User: The target is a histidine kinase from Croceicoccus, possibly just one domain: MTEQTTDSAETAKLRHEMRNLEAQIEMLCRLLSEGAERLEQIVADDCAPERREEAMKTARRLRRATETSRSIGD
The starting design is an 87-residue minibinder: MSAREAAKLVVDALRRAAELAKRSKTKAAVRVLRRLSRGLERLIEMLARGASLDELEDAIEALAEEFERIVEELEEEIEEEEEEEEA

Predicted complex (target, then binder):
Amino acid sequence: MTEQTTDSAETAKLRHEMRNLEAQIEMLCRLLSEGAERLEQIVADDCAPERREEAMKTARRLRRATETSRSIGD
Amino acid sequence: MSAREAAKLVVDALRRAAELAKRSKTKAAVRVLRRLSRGLERLIEMLARGASLDELEDAIEALAEEFERIVEELEEEIEEEEEEEEA
Repeated sequence: MTEQTTDSAETAKLRHEMRNLEAQIEMLCRLLSEGAERLEQIVADDCAPERREEAMKTARRLRRATETSRSIGD
Repeated sequence: MSAREAAKLVVDALRRAAELAKRSKTKAAVRVLRRLSRGLERLIEMLARGASLDELEDAIEALAEEFERIVEELEEEIEEEEEEEEA
């Protein structure tokens, strides 16, 4: 009995978890970059009223991504 | 410092954290990015509700300091990991 199929299954599971972690990091990095650009625009325009709707959408996406990732990860 | 200067520090810390997280690819990096997302969400929400930069100057400065510390912690963790791998 020299079969080692459990090592192969564990390796595949670890690779899947790693890809999932990389996807979360890429998503969060993209979202943070969008938020940083939004903050720069708001500051440049001295909080112009026309930017409020887009700023609220950005804040909502940041909040939603944080809640979704936390719920899934733990 | 001014609100504009503090906001630039926030953006710089966010960009640095993103670079580090892509390099480390760890659960700790995900937790760091989530903490930064919550802080950024709160700041943008306050600005969206009509708070002026002058009213938020202290909050922006505090956030920049917090973000810089969080990034420093992540940098230290990555440096320790790289030394172990190199040896």
Where do they meet?

Expert: The binder's first two helices lie along a helical face of the target that includes I25, L28, L32, L39 and L62, bordered by charged residues such as E22 and E40. All structures and outcomes here are computed, with effects on binding inferred from modelled complexes rather than measured. Each design makes swaps in the baseline, the best binder so far.

User: Binder L40 touches target G35 and L62, and binder L53 touches target V43 and C47. What does L40Y/L53M do?

Expert: It is predicted to be harmless, but no better, so the baseline stays. Y40 adds target A59 and a hydrogen bond to G35's backbone, while M53 only grazes C47. Gain and loss may cancel.

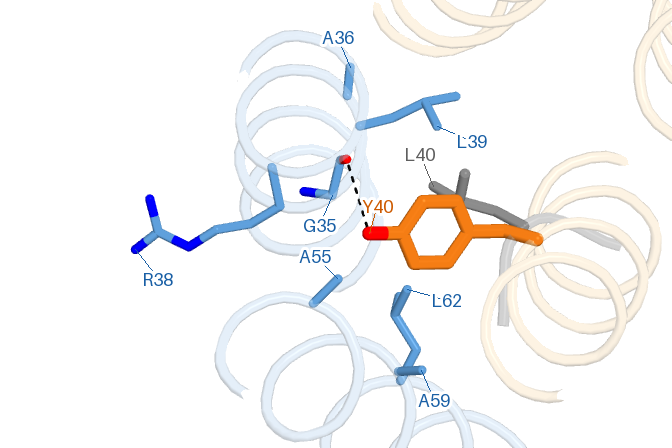
L40Y near target G35, A59 and L62, with the old side chain gray, the new one orange and target residues blue. Each close-up shows one of several predicted models, with close polar atoms joined by dashes; the text goes by what most predictions agree on, which may be fewer bonds.

User: What about K22R/L43Y? K22 rests on target C29, and L43 on target L39.

Expert: That ranks far lower, with no reliable complex to inspect. Tyrosine may crowd L39, but the two swaps can't be separated.

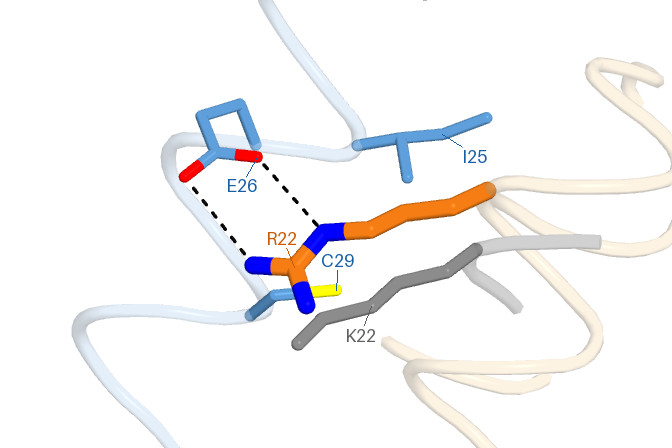
K22R beside target I25, E26 and C29.

User: And K22W/L36W, where the old residues meet target C29 and L32?

Expert: The model finds it much less likely to bind and cannot place it with confidence. Either bulky ring might keep the helices apart.

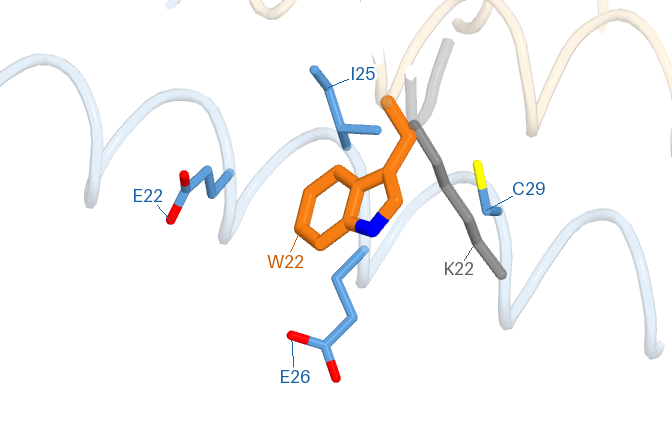
K22W beside target E22, E26 and C29.

User: V11, in the first helix, sits against target A36 and E40. How does V11I fare?

Expert: It ranks about level. Isoleucine touches the same residues, so its extra carbon apparently adds little.

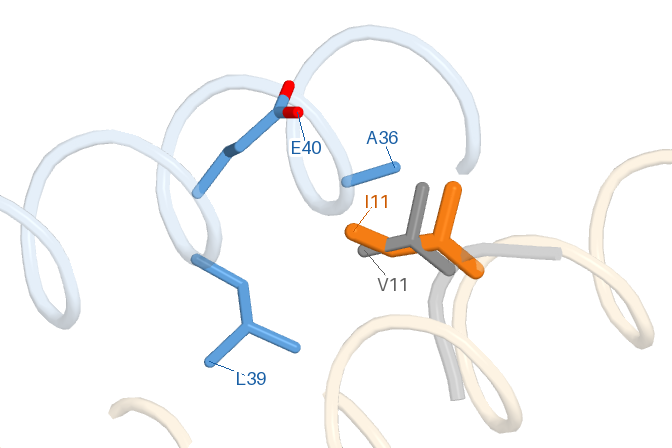
V11I near target A36, L39 and E40.

User: In the second helix, R34 hydrogen-bonds to target Q24 and the S69 backbone, while S37 brushes L32, L62 and T66. What about R34W/S37E?

Expert: Little change is expected. W34 lies against target M27, L28, A65, T66 and S69, while E37 meets L28 and L62 and hydrogen-bonds to T66. These contacts may simply make up for arginine's lost bonds.

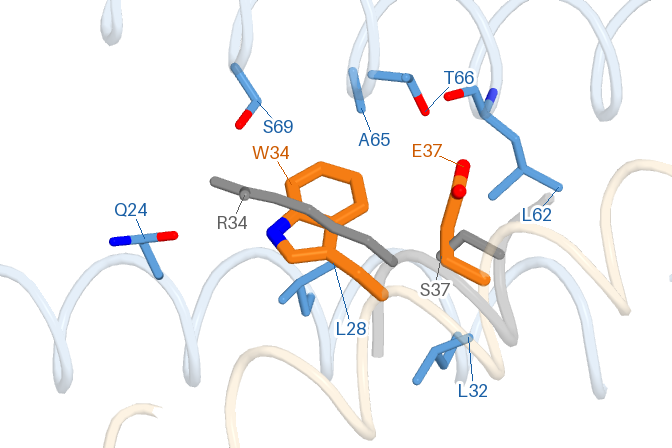
R34W/S37E among target Q24, L28, L62 and T66.

User: T26A/R34Y replaces that same arginine, plus a loop threonine that skims target L21 and I25. What happens?

Expert: It is predicted to be very harmful, leaving no dependable binding pose. Since tryptophan was tolerated at 34, ring size alone is an unlikely explanation. The loop swap could matter.

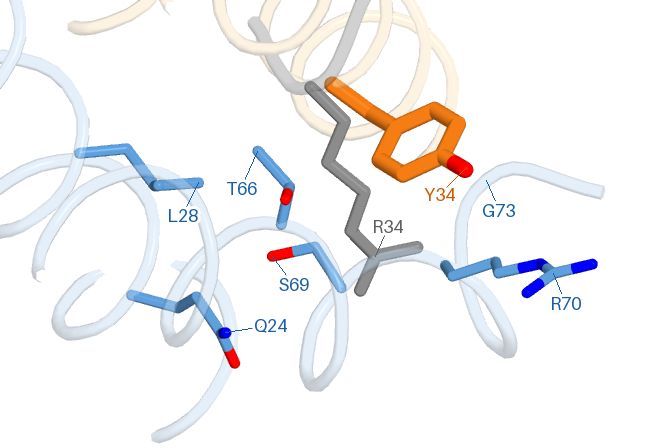
R34Y near target Q24, L28 and S69.

User: L20E/R34Q also changes R34, along with a leucine that has no steady target contact. How does it rank?

Expert: Lower than the baseline. Q34 still touches target S69 but loses the hydrogen bonds, and E20 stays off the interface. Either the lost bonds or a charge unsettling the binder's fold could be responsible.

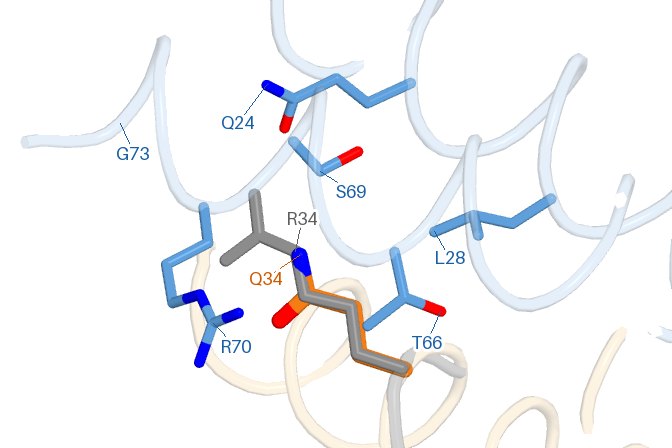
R34Q near target Q24, T66 and S69.

User: K25 forms a salt bridge with target E22, and A48 touches target A55 and M56. What if both change along with R34, in K25P/R34L/A48K?

Expert: That is expected to hurt badly, and no convincing complex emerges. Proline cannot form the bridge, leucine cannot make arginine's hydrogen bonds, and lysine needs more room than alanine. Any could contribute.

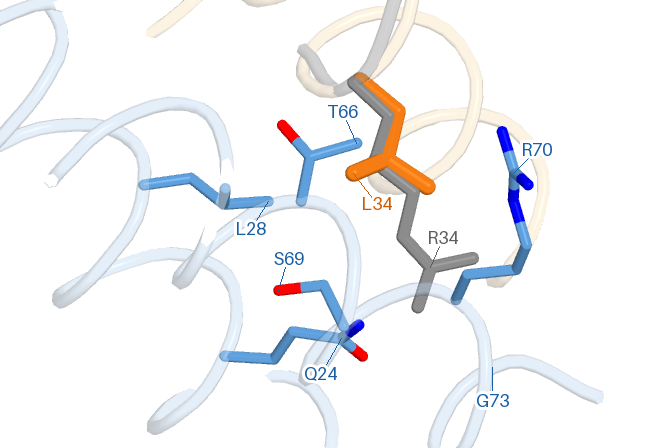
R34L near target Q24, L28 and S69.

User: V30 contacts target L21 and I25, and R38 contacts target T66. What does V30T/R38N do?

Expert: The ranking hardly moves. T30 keeps only I25 and N38 nearly leaves T66, though binder E41 gains a salt bridge with target R63, perhaps compensating.

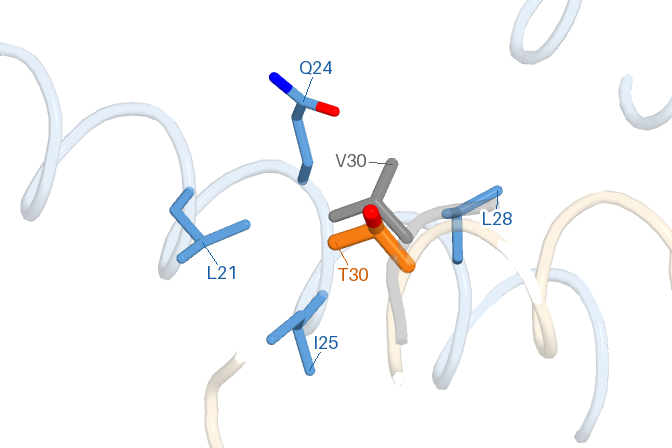
V30T near target L21, I25 and L28.

User: Back at V11, against target A36 and E40, what about V11F?

Expert: It is expected to reduce affinity sharply, and the model settles on no clear pose. Valine and isoleucine both fit, so the space probably cannot take a ring.

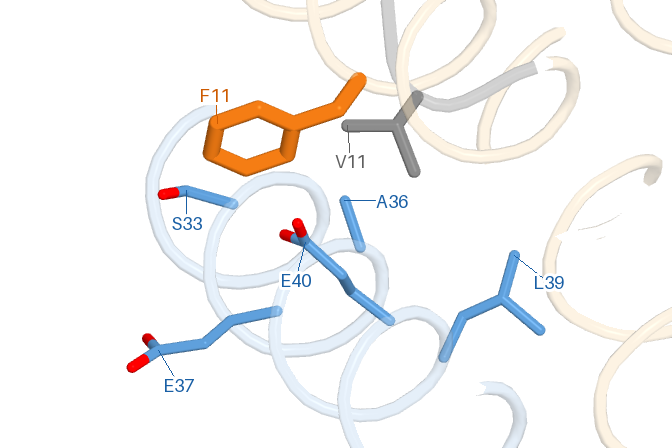
V11F near target A36, L39 and E40.

User: A18 and K22 both touch target C29, while E86 has no steady contact. How does A18I/K22R/E86A do?

Expert: It ranks higher and becomes the baseline. I18 covers target C29, L32 and S33, and R22 adds a salt bridge to E26. A86 remains off the interface. Fuller packing and charge pairing are both plausible reasons. K22R's presence here also points to L43Y as the earlier problem.

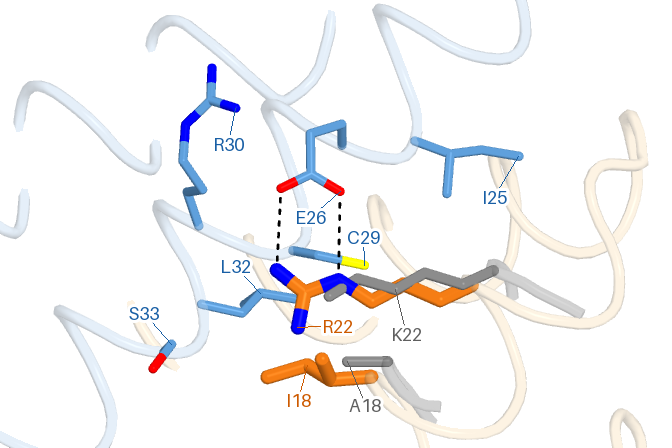
A18I/K22R near target E26, C29, L32 and S33.

User: Now R22 pairs with target E26, R34 only brushes L28, T66 and S71, and S37 hydrogen-bonds to the L62 backbone. What about R22K/R34S/S37Q?

Expert: It is predicted to be harmful, so the baseline stands. K22 loses the bridge and S34 just grazes target L28. Q37 keeps the L62 bond and adds one to T66, so more hydrogen bonds don't guarantee a better design.

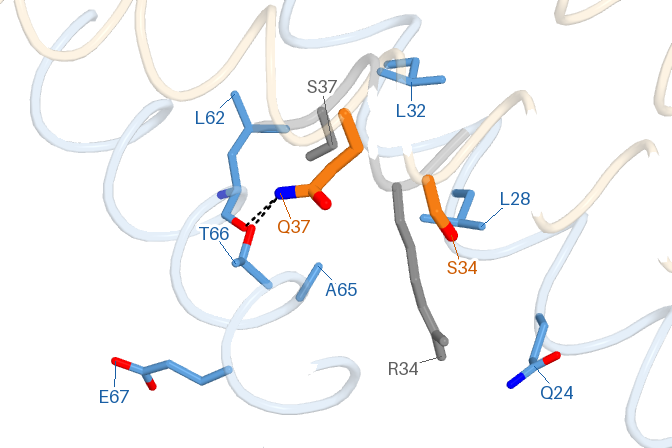
R34S/S37Q near target L28, L62 and T66.

User: And R22K/R34Q, changing the same two arginines but leaving S37?

Expert: That ranks about the same as the baseline. K22 again lacks the target E26 bridge, and Q34 rests on T66. The bridge therefore seems dispensable, which makes A18I the likelier source of the earlier gain. This also casts suspicion on L20E and on R34S/S37Q in their designs.

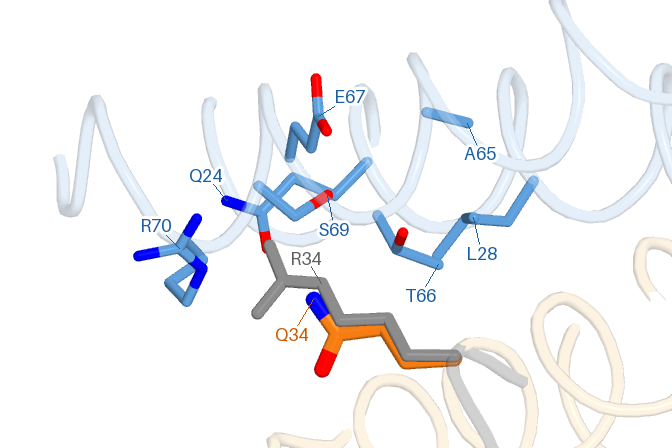
R34Q near target L28, T66 and S69.

User: R4 touches target V43 and hydrogen-bonds to its backbone, while K27 touches target L21. What does R4K/K27F do?

Expert: It is predicted to be neutral. K4 trades the hydrogen bond for a salt bridge with target D46, and F27 still meets only L21. The exchange looks roughly even.

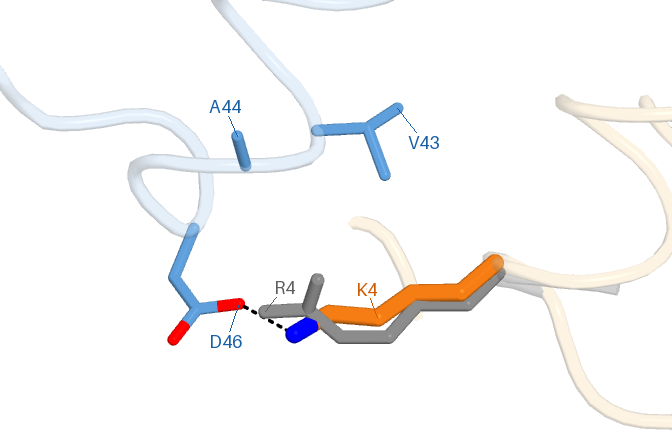
R4K near target V43, A44 and D46.

User: What about V30M alone, at the valine against target L21 and I25?

Expert: It is expected to enhance affinity and is carried forward. M30 keeps both contacts and reaches target Q24, L28 and S69. Its long, flexible side chain probably fills space that valine and threonine leave open.

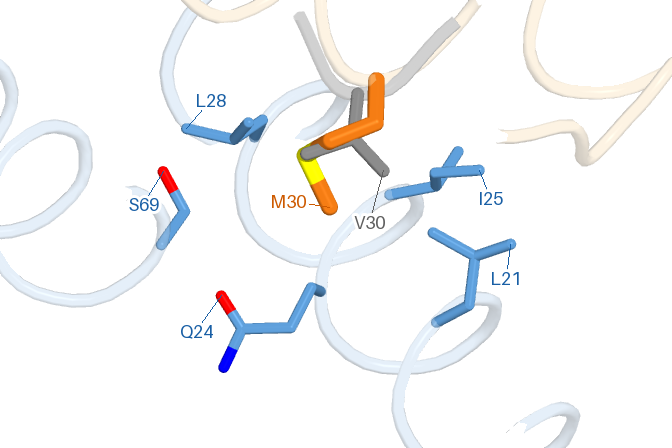
V30M among target L21, Q24, I25, L28 and S69.

User: E41 lies against target A59, L62 and R63, and I44 against G35, A55 and A59. How does E41V/I44L fare?

Expert: The model finds it more likely to bind, making it the new baseline. V41 keeps the same neighbors, while L44 retains only target A59. Valine may suit this largely nonpolar patch better than a charge, but neither swap is tested alone and the contacts don't clearly explain the gain.

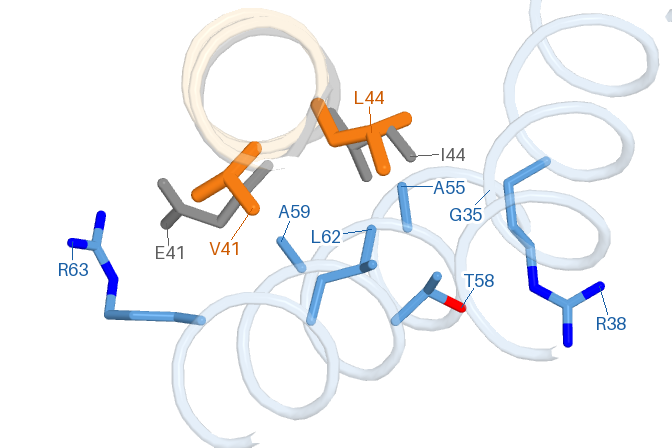
E41V/I44L near target A55, A59, L62 and R63.

User: R4 now contacts target V43 and D46, and L47 touches I42 and makes a backbone hydrogen bond to R52. What about R4G/L47F?

Expert: It is expected to help, and both swaps are kept. G4 gives up nearly all contact, while F47 nestles among target I42, C47, R51, R52 and A55. The ring's broader packing is the likely reason, though the swaps come together.

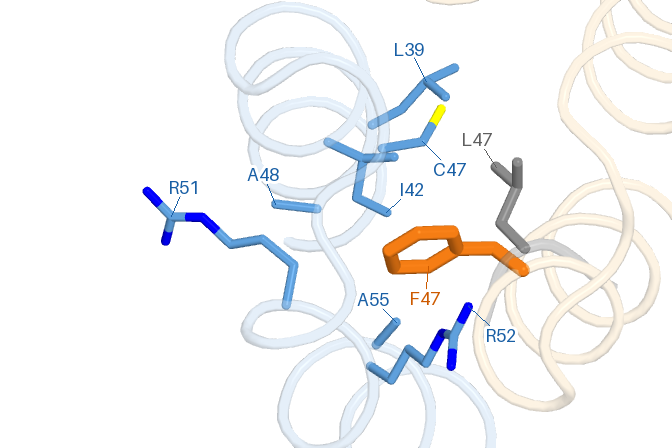
L47F among target I42, C47, R51, R52 and A55.

User: Which design is best overall?

Expert: The one carrying R4G/A18I/K22R/V30M/E41V/I44L/L47F/E86A, which ranks far above the start and has a confidently predicted interface: MSAGEAAKLVVDALRRAIELARRSKTKAAMRVLRRLSRGLVRLLEMFARGASLDELEDAIEALAEEFERIVEELEEEIEEEEEEEAA

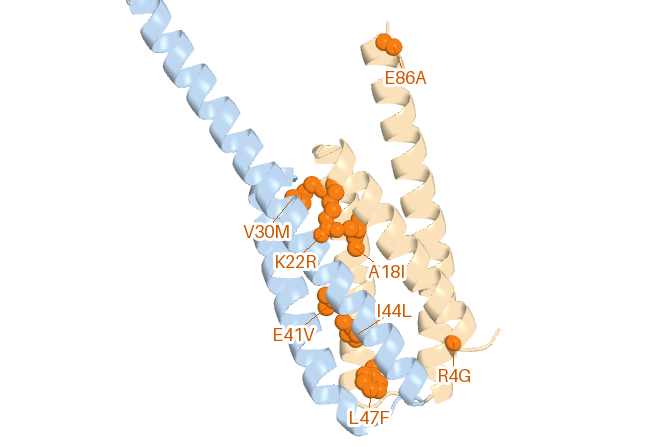
The final complex, with the target pale blue, the binder pale orange and side chains that differ from the start as orange spheres.

User: What does this target want from a binder?

Expert: The predictions favor nonpolar side chains sized to each spot. The clearest case is methionine at binder position 30, reaching target L21, I25 and L28. With less certain individual credit, they favor isoleucine at 18 over target C29 and L32, valine at 41 and leucine at 44 by A59, and phenylalanine at 47 beside I42. Binder L33, L40 and L43 complete this surface.

Around it, binder R15, R22 and E45 pair with target E40, E26 and R63, although the R22 bridge appears optional. Swaps at binder 34 bring no gain in any combination tried.

Keep binder position 11 to valine or isoleucine and avoid phenylalanine there. Large rings at 22, 36 or 43, swaps at loop positions 25 and 26, lysine at 48 and glutamate at 20 also warrant caution, though each appears only alongside other changes.